A glutamate sits on a helix of the immunity protein Imm1, next to a patch of alanines and a leucine, so a binder at this site meets a charge and a shallow nonpolar surface side by side. The binder here is a nanobody, and residues are numbered sequentially along each chain, not by an antibody scheme. All the structures and binding effects described are computed, and none has been measured.

Target sequence: MSYDLAVWEGDHPVDDKDARRTFRVLCDRYVNTEVEHPPTERIAAYVAALLERWCDLTEDVDETSPWSTGPLIGEASGPFVYFPMQWSRAEEASAYAATLADSMGLVCFDPQQNRLRP

Starting nanobody, the first baseline: QWQLVESGGGLVQAGGSLRLSCTASGFTISDYISAWYRQTAGNEREWVAFILRRGSTTYAKSVKGRFTISRDNAKNTVYLQMNSLKPEDTAVYYCATFGLTSSGPFEAHWGQGTPVTVSS

Backbone model:
């Protein structure tokens, strides 16, 4: 079982209910689609910054990365990235990912907790 | 003063190759994540590749296997080697750098762009 976070470029939702609505729209537009959307410059930069903290799963020879998919950039589409972490590592990894998103002016939504992060 | 200057663009036939260069002045390029982006008229800027501070590279699906990003720290330069070029690769190519500070937001530096035209 994985722990997932959604991170996106756009106006900050007014509350968690608005964030969940936006999350559903972005999933329909960027995940549940056959149309390819290259990542935006800011989303690609976000993914690169995550990989600076923990290497991509494809390079994780020591099994130290919390990511449960690789390459991680493959989870990014347009202004949206929706990515899984190993459940046993998720507390630290999700906290870091959420703090990083905030520092970059990105929105972070936690679908397990149904709320904005941090 | 912090600058990134791209060079190496031009006109090339489909199937051909070009090497783009991005030289930093005023800062050490290897202290940052470096990336290449490209933009066609009327479209949003699209990510092409990045190279992490430790040297790990990642590529957009459309260029993987054809393009190679690399860094020469002695020359303070990031490269994009573009092989097997297609007309779809026609764009203005931009290099950018970004990083994190312990206390602050993500910072990006952008070049002015170098145009690449791939003719059929």
């Amino acid at each position: 079982m994985s722990y997932d976070l959604a991170v996106w470029e756009g106006d900050h939702p007014v509350d968690d209910k608005d964030a969940r609505r936006t999350f559903r729209v972005l999933c329909d537009r960027y995940v549940n689609t056959e149309v390819e959307h290259p990542p935006t410059e800011r989303i690609a930069a976000y993914v690169a910054a995550l990989l600076e903290r923990w290497c991509d799963l494809t390079e994780d020879v020591d099994e130290t990365s919390p990511w449960s998919t690789g390459p991680l950039i493959g989870e990014a589409s347009g202004p949206f990235v929706y990515f899984p972490m190993q459940w046993s590592r998720a507390e630290e990894a999700s906290a870091y990912a959420a703090t990083l998103a905030d520092s970059m002016g990105l929105v972070c939504f936690d679908p397990q907790q149904n709320r904005l992060r941090p | 003063q912090w600058q990134l200057v791209e060079s190496g663009g031009g006109l090339v036939q489909a199937g051909g190759s070009l090497r783009l260069s991005c030289t930093a002045s005023g800062f050490t390029i290897s202290d940052y994540i470096s990336a290449w982006y490209r933009q066609t008229a009327g479209n949003e800027r699209e990510w092409v590749a990045f190279i992490l501070r430790r040297g790990s590279t990642t590529y957009a699906k459309s260029v993987k296997g054809r393009f190679t990003i690399s860094r020469d720290n002695a020359k303070n330069t990031v490269y994009l080697q573009m092989n097997s070029l297609k007309p779809e690769d026609t764009a203005v190519y931009y290099c950018a750098t970004f990083g994190l500070t312990s206390s602050g937001p993500f910072e990006a530096h952008w070049g002015q762009g170098t145009p690449v035209t791939v003719s059929s």

The first trial puts leucine in place of the binder's Ile29 and serine in place of Arg54, and predicted affinity is lower. Position 29, in CDR1, has no lasting contact with either side chain. Arg54, in CDR2, hydrogen bonds to the backbone of target Leu51 and rests against Cys55, and serine does neither. Its shorter reach is the likely cause, though the mutations are not separated.

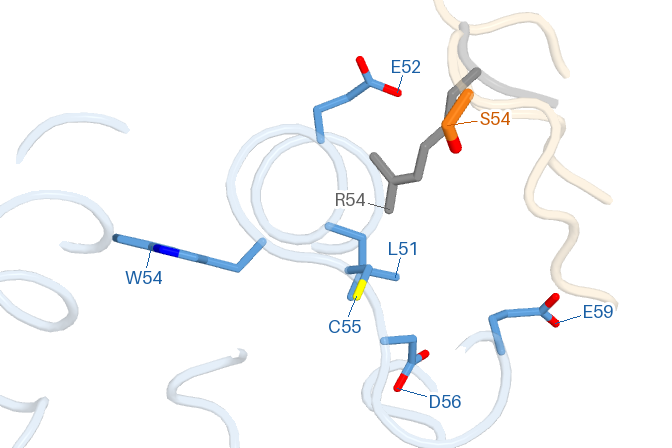
Serine (orange) in place of Arg54 (gray), with target residues including Leu51, Cys55 and Glu59 in blue. The close-ups each come from a single predicted structure, whose polar contacts are dashed; the text goes by what most predictions agree on, which may be fewer bonds.

With lysine in place of Leu52 and serine in place of Arg54, the nanobody is far less likely to bind, by the model. In the baseline, Leu52 of CDR2 lies against target Ala48, Leu51 and Glu52, the helix glutamate. The variant has no reliable pose, but burying a charge on this largely nonpolar patch is plausibly costly.

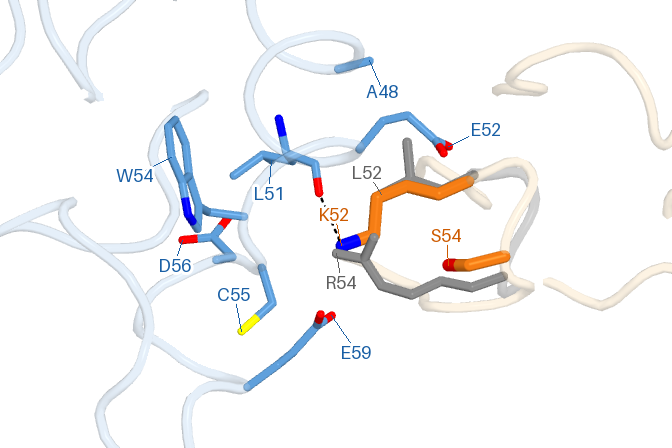
Lysine in place of Leu52 and serine in place of Arg54, with target Ala48, Leu51, Glu52 and Cys55.

Leucine in place of Phe50, again with serine in place of Arg54, leaves predicted affinity much lower. The Phe50 ring in CDR2 covers target Ala48 and Leu51. Leucine may be too small to do that job, although the variant cannot be placed well enough to check.

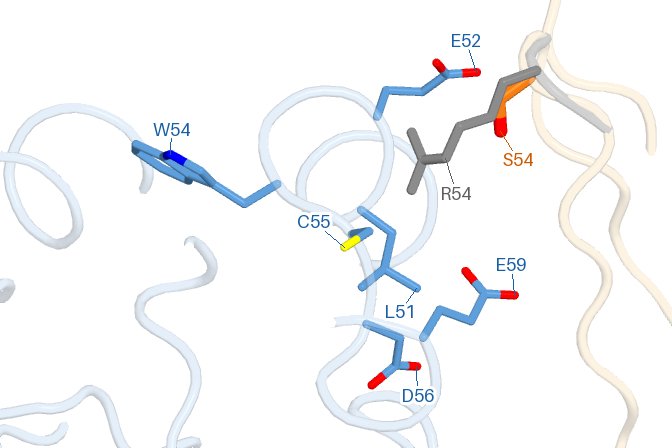
Serine in place of Arg54, overlaid on the baseline pose near target Leu51 and Cys55.

Pairing serine in place of Arg54 with glycine in place of Glu107 makes binding far less likely, by the model. Glu107, in CDR3, has no persistent contact to lose, and no convincing complex emerges, so the contacts do not explain the size of the drop. Glycine might loosen the loop.

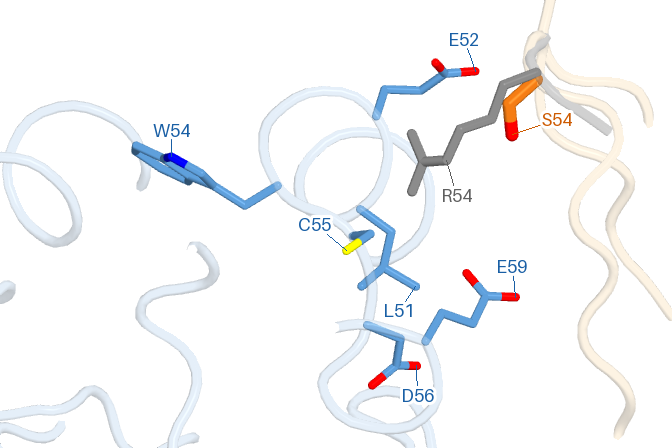
Serine in place of Arg54, with this variant superposed on the baseline beside target Leu51, Glu52 and Cys55.

The next trial has tyrosine in place of both Phe50 and Leu52, and predicted affinity is far lower. The original side chains share the surface of target Ala48 and Leu51. Extra bulk and hydroxyl groups may be hard to fit there together, but the variant's position is too uncertain to tell.

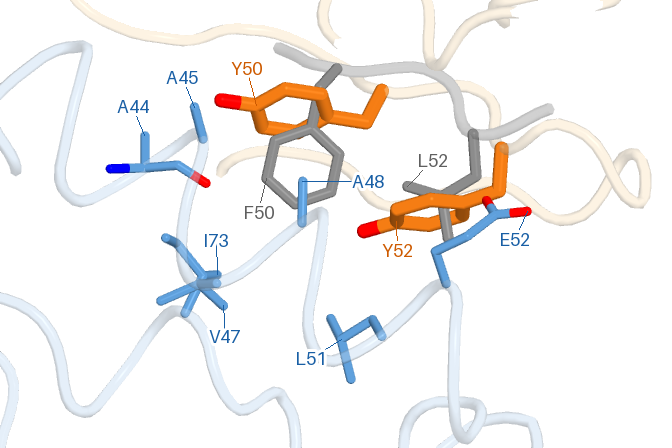
Tyrosines in place of Phe50 and Leu52, with target Ala48, Leu51 and Glu52.

Serine in place of Arg54 with isoleucine in place of Phe98 gives lower predicted affinity. Position 54 loses its hold on target Leu51 and Cys55. In CDR3, Phe98 spans target Ala45 and Ala48, whereas isoleucine reaches only Ala45. A broad ring probably suits these flat alanines better, though either loss could be responsible.

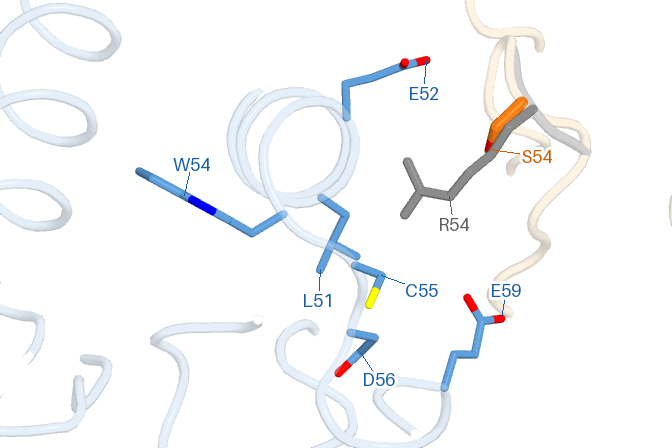
Serine in place of Arg54, shown with target Leu51, Trp54 and Cys55.

With serine in place of both Leu52 and Arg54, the model makes binding much less likely. There is no trustworthy pose to inspect. Small polar side chains would presumably give up both leucine's cover of target Ala48 and Leu51 and arginine's reach to the target backbone.

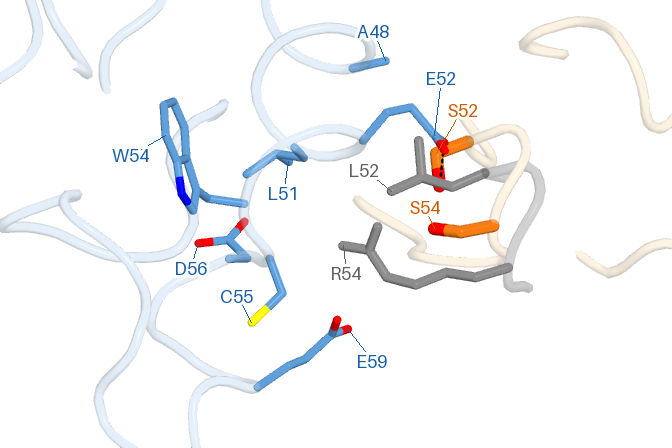
Serines in place of Leu52 and Arg54, with target Ala48, Leu51, Glu52 and Cys55.

Threonine in place of Arg53 makes predicted affinity far higher, and this becomes the baseline. Arginine forms a salt bridge with target Glu52. Threonine trades that for a side-chain hydrogen bond, keeping the backbone hydrogen bond and the packing against the same glutamate. Elsewhere, framework Glu46 parts from target Pro38. The compact residue may seat CDR2 more comfortably, and evidently a salt bridge is not automatically the favored way to meet a charge.

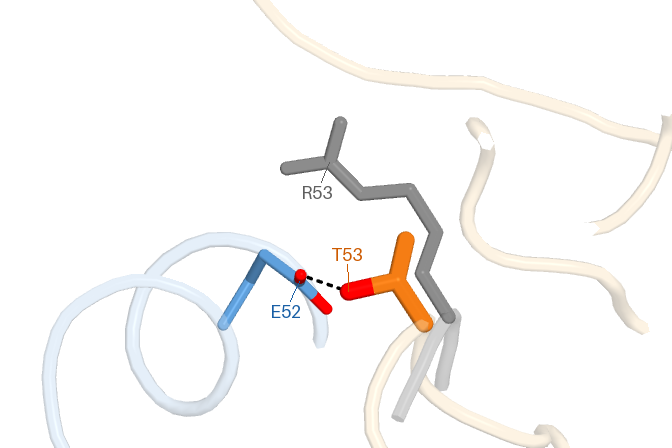
Threonine in place of Arg53, beside target Glu52.

On this baseline, tyrosine in place of Phe50 lowers predicted affinity. The ring still meets target Ala48 but loses Leu51. Since the only addition is a hydroxyl, I infer that the ring shifts to accommodate a polar group in nonpolar surroundings.

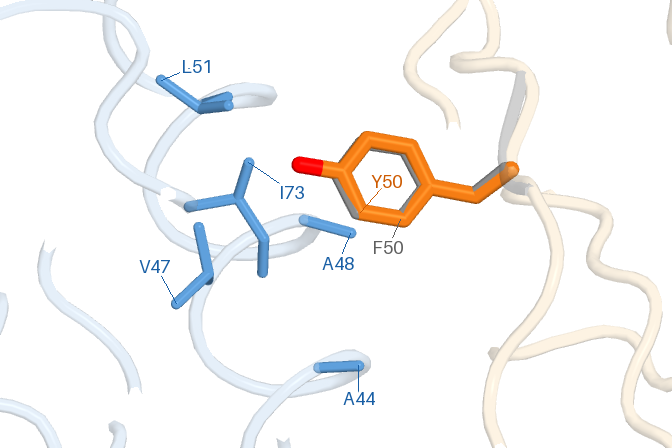
Tyrosine in place of Phe50, with target Ala48, Leu51 and Ile73.

Threonine in place of both Ile33 and Pro105 makes the nanobody more likely to bind, by the model, and both mutations are kept. In CDR1, Ile33 leans on target Ala48 and Glu52, while threonine instead hydrogen bonds to Glu52, a natural partner for a hydroxyl. Position 105 makes no regular contact before or after, but removing a proline could alter CDR3, so the credit cannot be assigned.

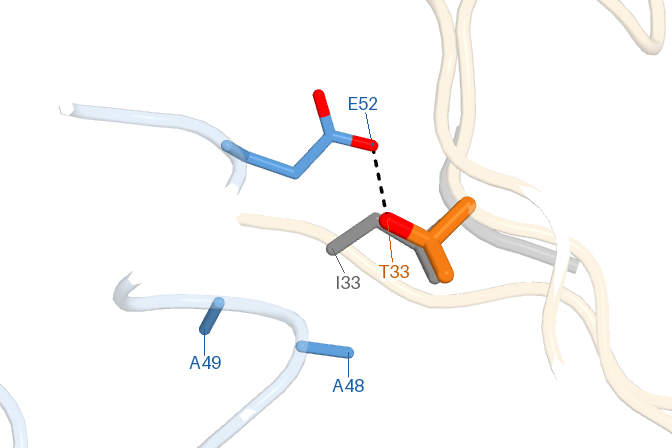
Threonine in place of Ile33, with target Ala48, Ala49 and Glu52.

Phenylalanine in place of Leu52 and histidine in place of Thr53 together send predicted affinity far lower. The baseline pair fits against target Ala48, Leu51 and Glu52, and the variant finds no dependable pose. Adjacent rings may crowd the stretch where the CDR2 backbone bonds to the glutamate.

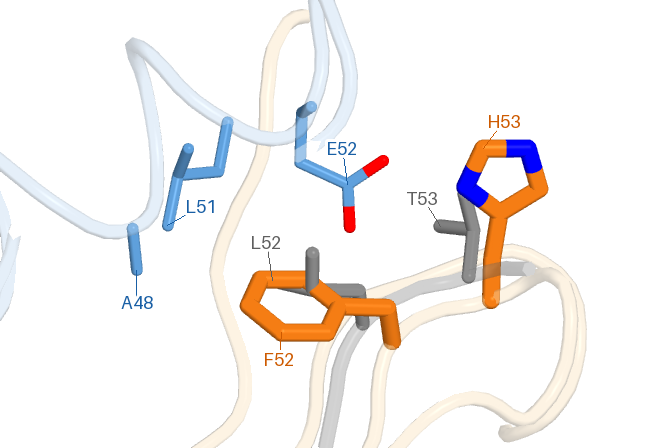
Phenylalanine in place of Leu52 and histidine in place of Thr53, with target Ala48, Leu51 and Glu52.

Putting isoleucine back in place of Thr33 and arginine in place of Thr53 makes binding far less likely, by the model. The salt bridge to target Glu52 returns, but the hydroxyl hydrogen bonds go, and Ile33 only grazes target Ala49 and Glu52. Framework Arg45 also loses contact with target Glu41. Thr105 is still present, so it does not seem to sustain the earlier gains alone.

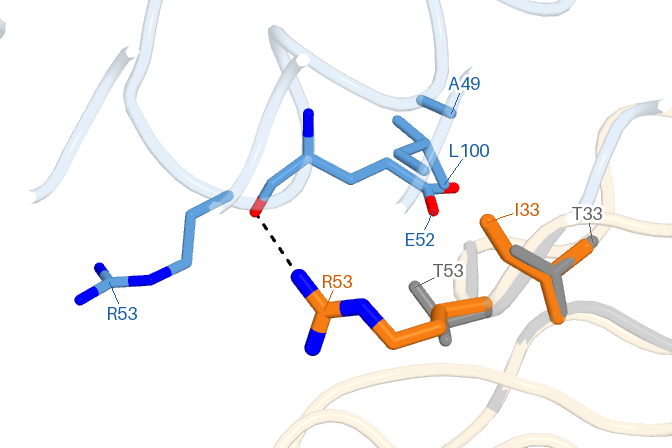
Isoleucine in place of Thr33 and arginine in place of Thr53, with the baseline overlaid on the new pose near target Ala49 and Glu52.

With methionine in place of Phe50, predicted affinity is much lower. Like tyrosine, methionine keeps target Ala48 and loses Leu51. Being nonpolar is apparently not enough here, and the flat, rigid shape of phenylalanine probably matters too.

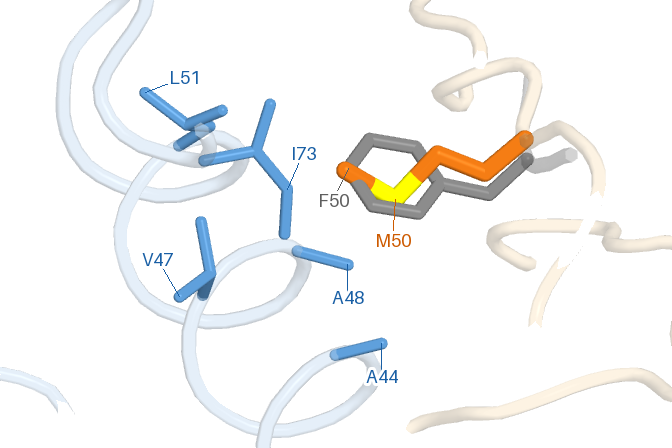
Methionine in place of Phe50, with target Ala44, Ala48 and Leu51.

Phenylalanine in place of Tyr32 and methionine in place of Ala108 give higher predicted affinity, and both enter the baseline. Tyr32 of CDR1 only brushes target Glu52, and phenylalanine has no consistent contact. In CDR3, methionine just reaches target Ala45, which alanine does not. Such marginal contacts do not really explain the gain or show which mutation supplies it.

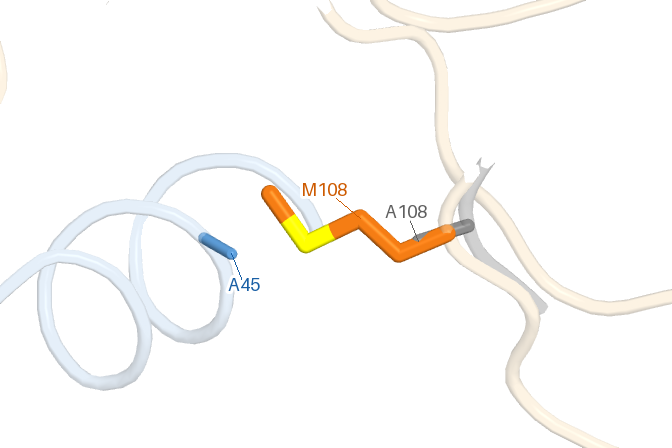
Methionine in place of Ala108, beside target Ala45.

Lysine in place of Thr53 leaves predicted affinity essentially unchanged, so threonine stays. Lysine loses the side-chain hydrogen bond to target Glu52 but retains the backbone bond and the packing. The hydroxyl is therefore dispensable in this background, and arginine's poorer showing cannot simply be blamed on length or positive charge. Its broad guanidinium group may be harder to fit.

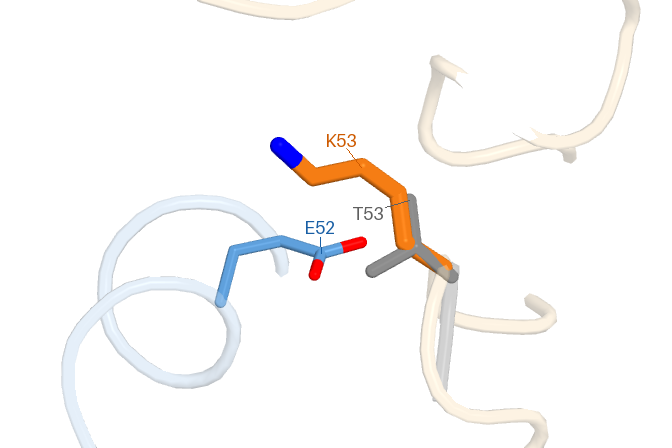
Lysine in place of Thr53, beside target Glu52.

With tyrosine in place of Leu52 and proline in place of Thr58, the design is less likely to bind, by the model. Tyrosine keeps leucine's partners, target Ala48, Leu51 and Glu52, but proline gives up threonine's contact with target Ile73. The binder's Phe50 exchanges target Leu51 for Ala44, and its Lys61 no longer packs against target Glu36. Either the larger ring or the constrained backbone could be displacing CDR2.

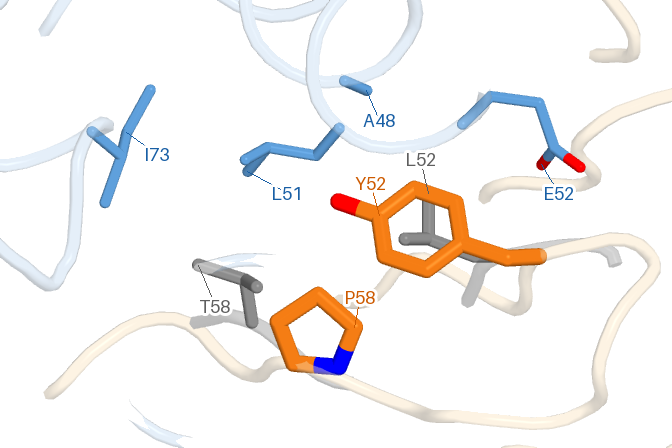
Tyrosine in place of Leu52 and proline in place of Thr58, with target Ala48, Leu51, Glu52 and Ile73.

The best design overall carries Phe32, Thr33, Thr53, Thr105 and Met108. Its predicted affinity is far higher than that of the starting nanobody, and its interface is modelled with confidence.

Final sequence: QWQLVESGGGLVQAGGSLRLSCTASGFTISDFTSAWYRQTAGNEREWVAFILTRGSTTYAKSVKGRFTISRDNAKNTVYLQMNSLKPEDTAVYYCATFGLTSSGTFEMHWGQGTPVTVSS

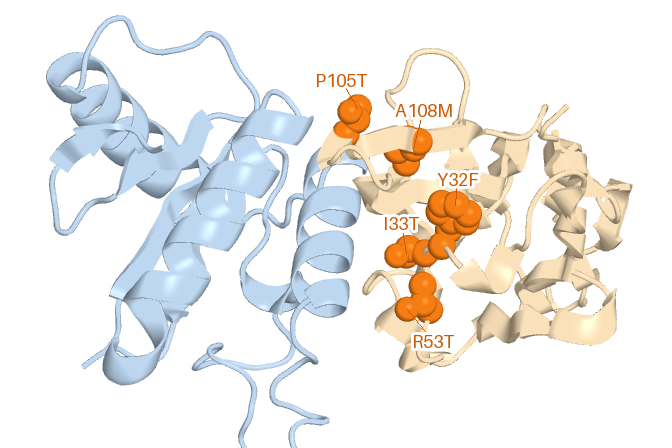
The final complex, with Imm1 in pale blue, the nanobody in pale orange and the mutated side chains as orange spheres.

The predictions favor a binder that meets target Glu52 with hydrogen bonds, from a small hydroxyl side chain at position 33 and from the backbone at 53, where threonine or lysine serves and arginine fares much worse. Over target Ala45, Ala48 and Leu51 they favor well-fitted nonpolar side chains: most clearly phenylalanine at 50, and probably leucine at 52 and phenylalanine at 98. Around this core, the untested framework residues Tyr37 and Trp110 meet target Glu41, and Trp47 covers target Pro39, Ala44 and Ile73.

The binder's Arg54 looks worth keeping for its reach to the target backbone, since every variant with serine there falls behind, though always with a second mutation. The substitutions to avoid are tyrosine or methionine at 50 and, on the weaker evidence of paired mutations, charged, small polar or aromatic residues at 52 and proline at 58.